The target was the oxidoreductase FAD/NAD(P)-binding domain-containing protein from Katanobacteria.

Target sequence: MFLATGSGCAPFRCMIEHALREKGYTKPITLYIGLNHSQDVFWIDYLENLKREFTNFNYKIAVWKPDNSWKGHVGFITDLVKQDYPDASQCSAYLCGAKPMIDSATELLKQLGCLEKRIYMEKF

Starting antibody Fv, numbered sequentially along each chain: VH: EVQLVESGGGLVQPGGSLRLSCAASGFTFDDYLMHWVRQAPGKGLEWVASIIPESGYAYYADSVKGRFTISADTSKNTAYLQMNSLRAEDTAVYYCARTDLNREYELYFDYWGQGTLVTVSS VL: DIQMTQSPSSLSASVGDRVTITCRASQSIADFLAWYQQKPGKAPKLLIYSADTLQSGVPSRFSGSRSGTDFTLTISSLQPEDFATYYCQQYYDLSSSGLTFGQGTKVEIK

Predicted structure:
């Protein structure tokens, strides 16, 4: 799984495309994108096309400060990970974003059974 | 100067209703998550509800779900707590408090109002 | 649900004493913990957030620390204005566990 806030999405796009197109990775990949505002949502056409092309790829968006037009998840991407992976013992996780997200996600993933050595992070 | 001023407390019978207000000033209201926290006489603090003012998205403690509704009016810089089906155990001082929404995941209360007393008694 | 257990429930101390209050979380909450001071008839006041970060304007005699799920508030030299009730609060998982407080620790004059 890939967890990103803000500009952290850009490096993950390249990594995910490399795994899917060059390496032929077939296990599930989920990209979680955390944004402050619903106006910041981007790449929807790109992500939808990638999802149609690769059945093992999915993405989810959480918005913390939405306006009334937002119909998706309000809150944090960690909420979505908890819903999707009640057991994360077989997962690898890549985290990129602000320190509070990285700390919250790291602690959650360990509680869900993800091995600490399989949690990779980079702060921007 | 930051201010949070609660009002609307009083005496009410069991099964009754009451609406609390929290008037905010001295800060940008839409930048903050607004909360209600209560304290029964001689007891500890209990979180009640939270709201994101612009969207109206709200969170509730299990003890008040279905009976209480938190709301906000951003044009008046005011949060509300509508309390229905009141019980004796809802007797408390009700504080409003705020959390800076721009500090993602940092959900501590950096400022509290002085509270308003709600008494539920026959 | 995340339960916060404070100890002791009360203590008596003299001005100048070192005071230590502990708070235990029922599960890991990382550093998502705050400490508040409440004087009688007054609203709570934020002292510490993120387990060990001192809020602006709070005297440096207050400090916080974490060891696993155990959190400690320390007053290095108790002052007359420090006689109050102290609460810890977790803010790890609002959407499923809400925001929960410890039951409080009353610090009284010996």

All structures and binding outcomes described here were predicted by computer, and none was measured.

## Round 1: VL F32L

VL F32L, in CDR-L1, produced a large predicted loss of affinity against the starting design, which served as the reference. The phenylalanine had rested against D103 and S104 on a target helix, whereas the leucine variant could not be placed reliably on the target. Leucine is also hydrophobic, so the result suggested a need for the broad, flat ring. The reference was retained.

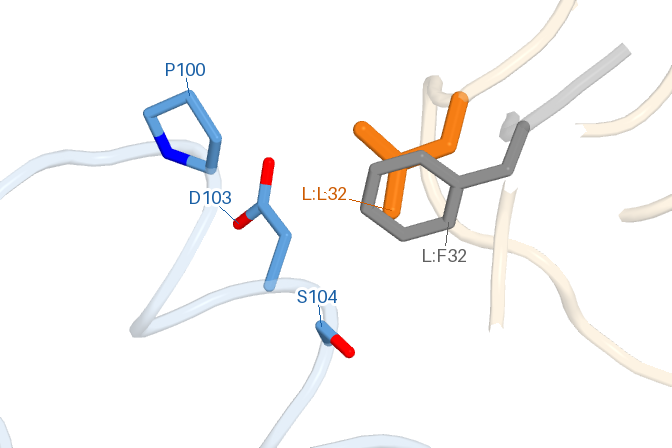
VL F32L is shown beside target P100, D103 and S104, with the old side chain gray, the new one orange and target residues blue. Only one of the repeated predictions is pictured each time, with dashes for its possible hydrogen bonds; a bond that most other predictions lack is treated as absent in the text.

## Round 2: VL F32P/D93I

The predicted effect of VL F32P/D93I was strongly negative, and the pair was dropped. No dependable binding mode emerged. Proline removed the ring at VL 32 and constrained the backbone. In CDR-L3, isoleucine removed a charge that had formed a salt bridge with target K82, although it also lay near the like-charged target D79. Either change could have contributed.

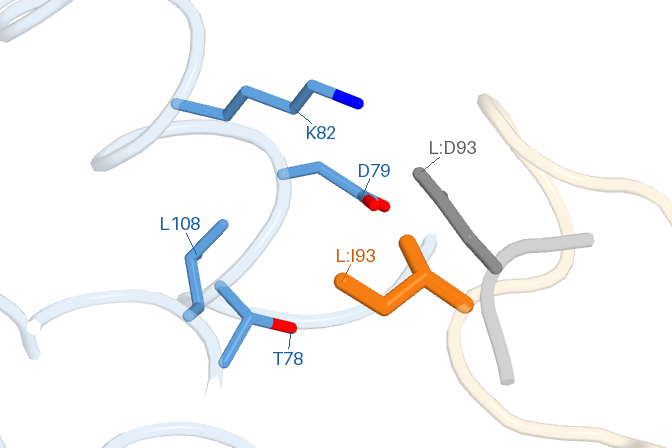
VL D93I is shown with target T78, D79, K82 and L108.

## Round 3: VH Y105W with VL S95G

VH Y105W with VL S95G was expected to reduce affinity sharply and was not kept. VH Y105, in CDR-H3, had nestled among target F76, P100, M101 and S104 and hydrogen-bonded to T78, while VL S95 had hydrogen-bonded to target D79. The variant's placement was uncertain. Tryptophan may have been too bulky, and both hydroxyls were gone, but these effects could not be separated.

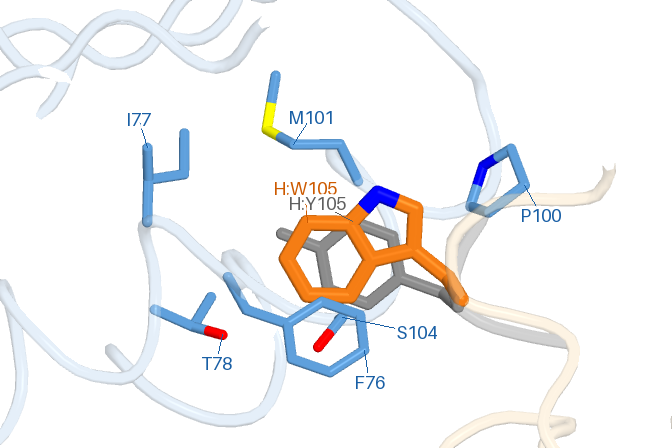
VH Y105W is shown with target F76, T78, P100, M101 and S104.

## Round 4: VL S28A/Y92F

VL S28A/Y92F gave a predicted gain and became the reference. In CDR-L1, VL A28 gave up the serine's hydrogen bond to target E107 but still touched that residue and kept its backbone hydrogen bond to Q111. In CDR-L3, VL F92 lost the tyrosine's hydrogen bonds to target Q111 and the L108 backbone, and lay against E107 and L108. VL Q27 gained a hydrogen bond to target Q111.

Nonpolar contact may have suited this helix face better than hydroxyls, which must shed water to bind. Neither change could be credited alone.

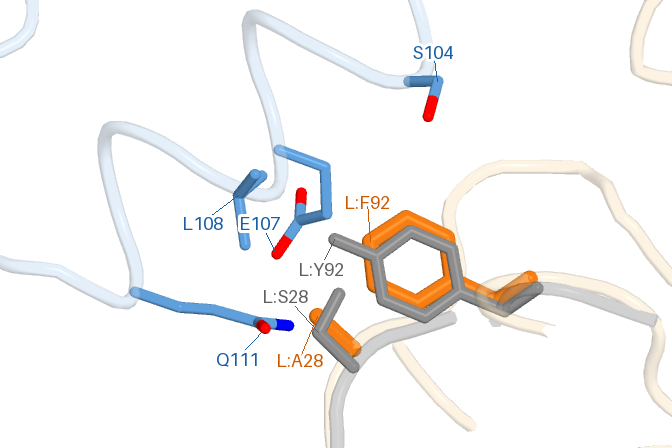
VL S28A/Y92F is shown with target E107, L108 and Q111.

## Round 5: VL F32S

VL F32S was expected to reduce affinity, and the reference stood. The phenylalanine had covered target P100, D103 and S104, but serine only grazed S104. Elsewhere, VH E104 met target T5, and VL D31 came close to target D103, a potentially repulsive pairing. The loss again pointed to a need for the ring, though the contacts did not explain why it was milder than with leucine.

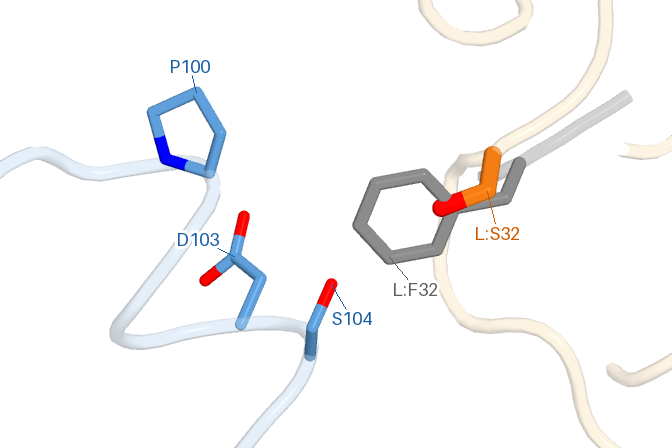
VL F32S is shown with target P100, D103 and S104.

## Round 6: VH E104P

The predicted effect of VH E104P, in CDR-H3, was positive, and it was carried forward. The glutamate had leaned on target F76, whereas proline sat against W64 in a target loop. Proline's nonpolar ring is a good partner for an aromatic surface. It may also have stiffened CDR-H3 and avoided the cost of partly burying a charge.

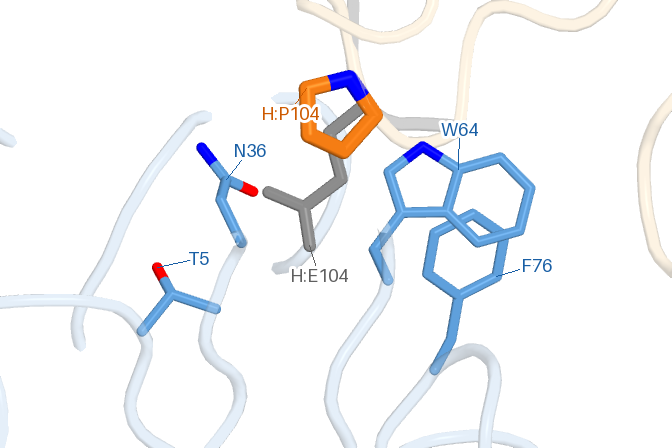
VH E104P is shown with target T5, N36, W64 and F76.

## Round 7: VH E106Y

VH E106Y, also in CDR-H3, left predicted affinity essentially unchanged and was not adopted. Tyrosine made fuller contact with target P100, which the glutamate had only brushed, and VH P104 and L107 picked up contact with target F76. The contacts did not reveal why this extra packing brought no benefit.

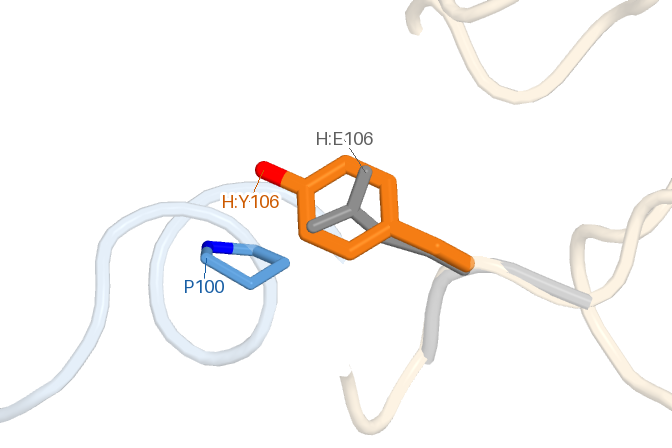
VH E106Y is shown next to target P100.

## Round 8: VH L101I/Y105D

A large predicted loss followed VH L101I/Y105D, so the reference stayed. VH L101, in CDR-H3, had lain against target W64 and K65, with a backbone hydrogen bond to W64. The variant had no trustworthy position on the target. Isoleucine's branching near the backbone may have disturbed the loop, while aspartate put a short, charged group where the tyrosine had met target F76, P100 and M101. The share of each was unresolved.

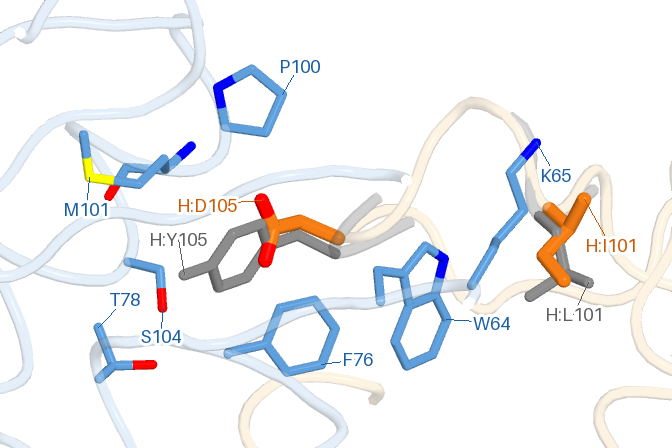
VH L101I/Y105D is shown with target W64, K65, F76, T78, P100 and M101.

## Round 9: VH Y59K with VL A28T

VH Y59K with VL A28T had a negative predicted effect and was set aside. VH Y59, in CDR-H2, had lightly touched target W64, V74 and G75, but lysine made no lasting contact. VL T28 kept the alanine's interactions and added a hydrogen bond to target E107 and packing against Q111. Losing the aromatic ring may have outweighed these additions, or a hydroxyl at VL 28 may itself have been unhelpful.

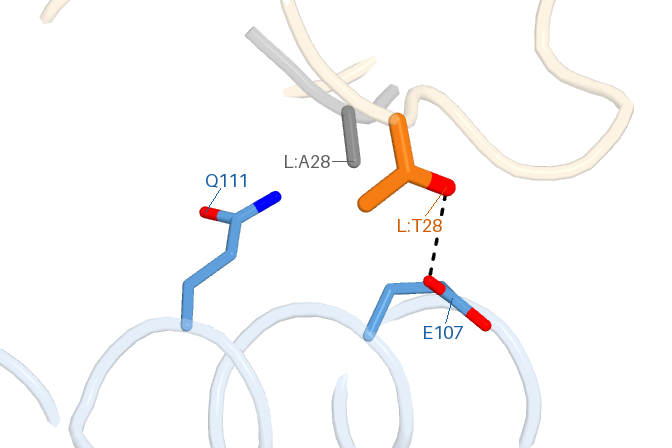
VL A28T is shown with target E107 and Q111.

## Round 10: VH S55G/Y105A

VH S55G/Y105A was expected to reduce affinity greatly and was discarded. The variant could not be docked with any certainty. VH S55, in CDR-H2, had made only marginal contact with target P66, while alanine at VH 105 could supply neither the tyrosine's broad packing nor its hydrogen bond to target T78. The missing tyrosine was the likelier cause, although added flexibility from glycine could not be excluded.

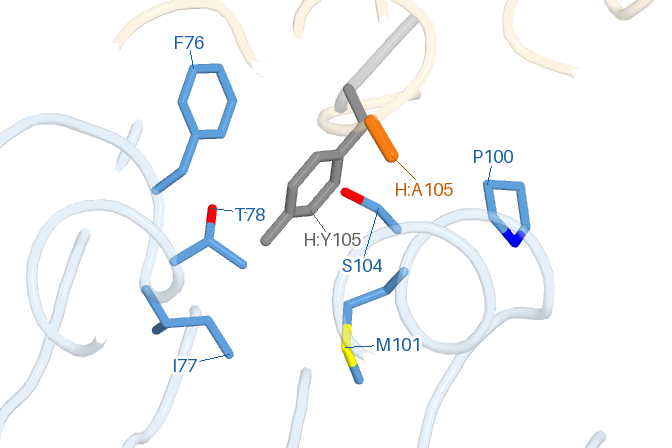
VH Y105A is shown with target F76, T78, P100, M101 and S104.

## Round 11: VL S95R

VL S95R, in CDR-L3, was expected to enhance affinity and entered the reference. Where serine had offered a hydrogen bond to target D79, arginine formed a salt bridge with it, lay along H73 and D79, and hydrogen-bonded to the V74 backbone. VH E54 also gained contact with target D67, and VH Y105 with T78. Arginine's reach and positive charge probably let it engage both the acidic helix residue and the adjoining loop.

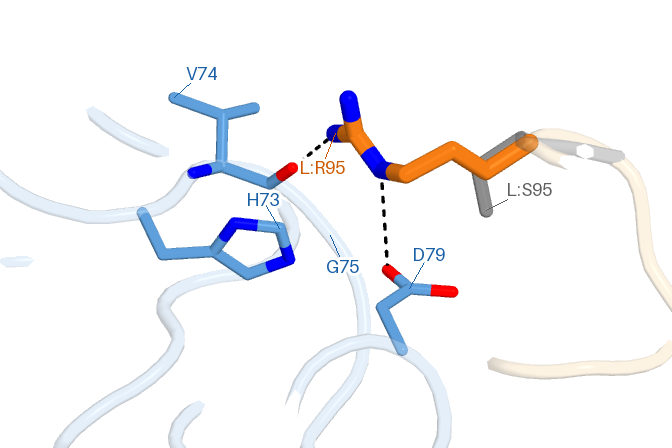
VL S95R is shown with target H73, V74, G75 and D79.

## Round 12: VL A28R

With VL A28R the predicted effect was neutral, and alanine was kept. Arginine preserved the contact with target E107 and the backbone hydrogen bond to Q111, and added a salt bridge to E107. The costs of desolvating and ordering the long side chain may have cancelled that attraction.

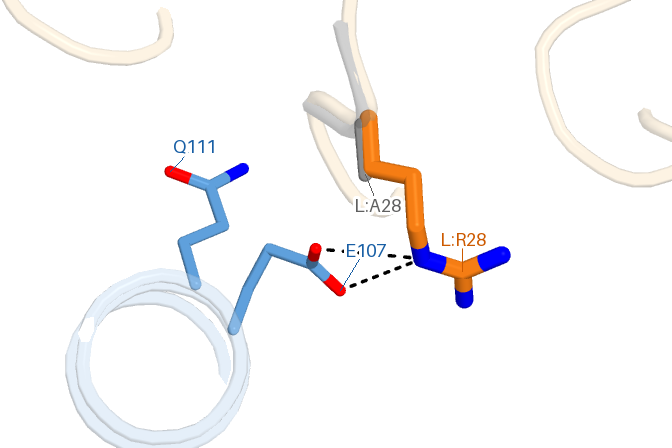
VL A28R is shown with target E107 and Q111.

## Round 13: VL S96N

VL S96N, in CDR-L3, brought no appreciable predicted gain or loss, and the reference was unchanged. Serine had hydrogen-bonded to target K82, while asparagine simply rested against it. That bond therefore appeared replaceable, perhaps because VL D93 already paired with the lysine.

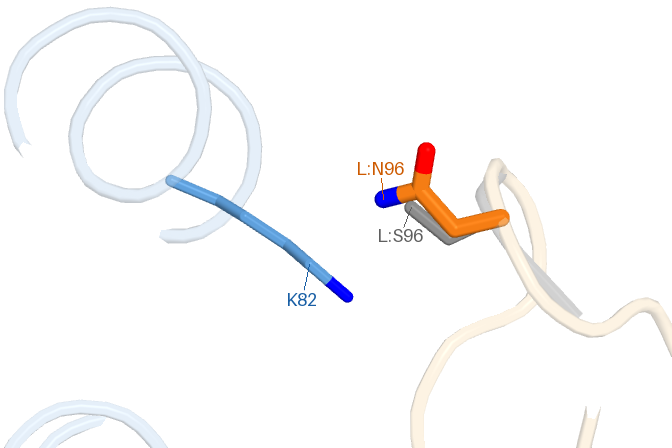
VL S96N is shown next to target K82.

## Round 14: VH L33P

VH L33P, in CDR-H1, caused a large predicted loss and was not retained. The leucine had pressed against target W64, and the proline variant yielded no credible complex. Proline probably shortened this hydrophobic contact and, lacking a backbone amide hydrogen, may also have distorted the base of the loop.

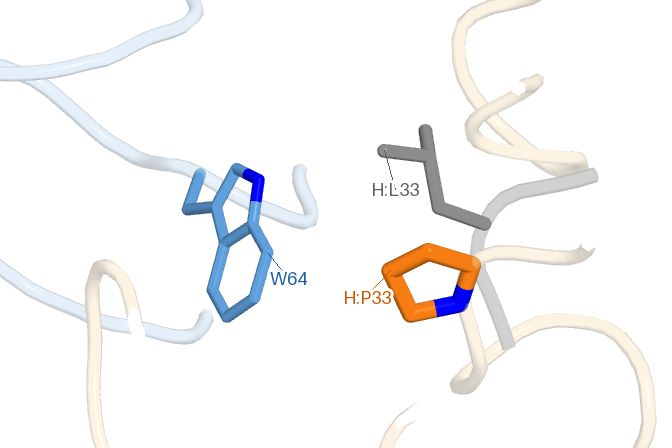
VH L33P is shown next to target W64.

## Final design and target preferences

The best design combined VH E104P with VL S28A/Y92F/S95R. Its interface was modelled with confidence, and its predicted gain over the starting design was large.

Final sequence: VH: EVQLVESGGGLVQPGGSLRLSCAASGFTFDDYLMHWVRQAPGKGLEWVASIIPESGYAYYADSVKGRFTISADTSKNTAYLQMNSLRAEDTAVYYCARTDLNRPYELYFDYWGQGTLVTVSS VL: DIQMTQSPSSLSASVGDRVTITCRASQAIADFLAWYQQKPGKAPKLLIYSADTLQSGVPSRFSGSRSGTDFTLTISSLQPEDFATYYCQQYFDLRSSGLTFGQGTKVEIK

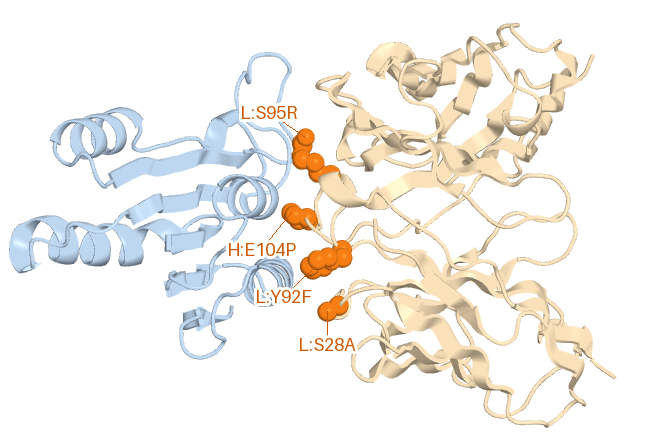
The whole final complex is shown with the target pale blue, the binder pale orange and side chains that differ from the start as orange spheres.

The predictions favored nonpolar side chains around target W64, supplied by VH L33, L101, P104 and L107. On the helix spanning target P100 to Q111, they favored phenylalanine at VL 32 and the pairing of VL A28 with F92. Tyrosine at VH 105 appeared important for linking target F76 and T78 to that helix, although it was never changed alone. A long, basic side chain at VL 95 suited target D79 and the V74 backbone, while VL D93 and S96 engaged K82.

The changes to avoid were leucine or serine at VL 32, proline at VH 33 and, less certainly, any replacement of VH Y105. Extra packing at VH 106 and a salt bridge from VL 28 offered no predicted advantage, so added contacts alone were a poor guide to improvement.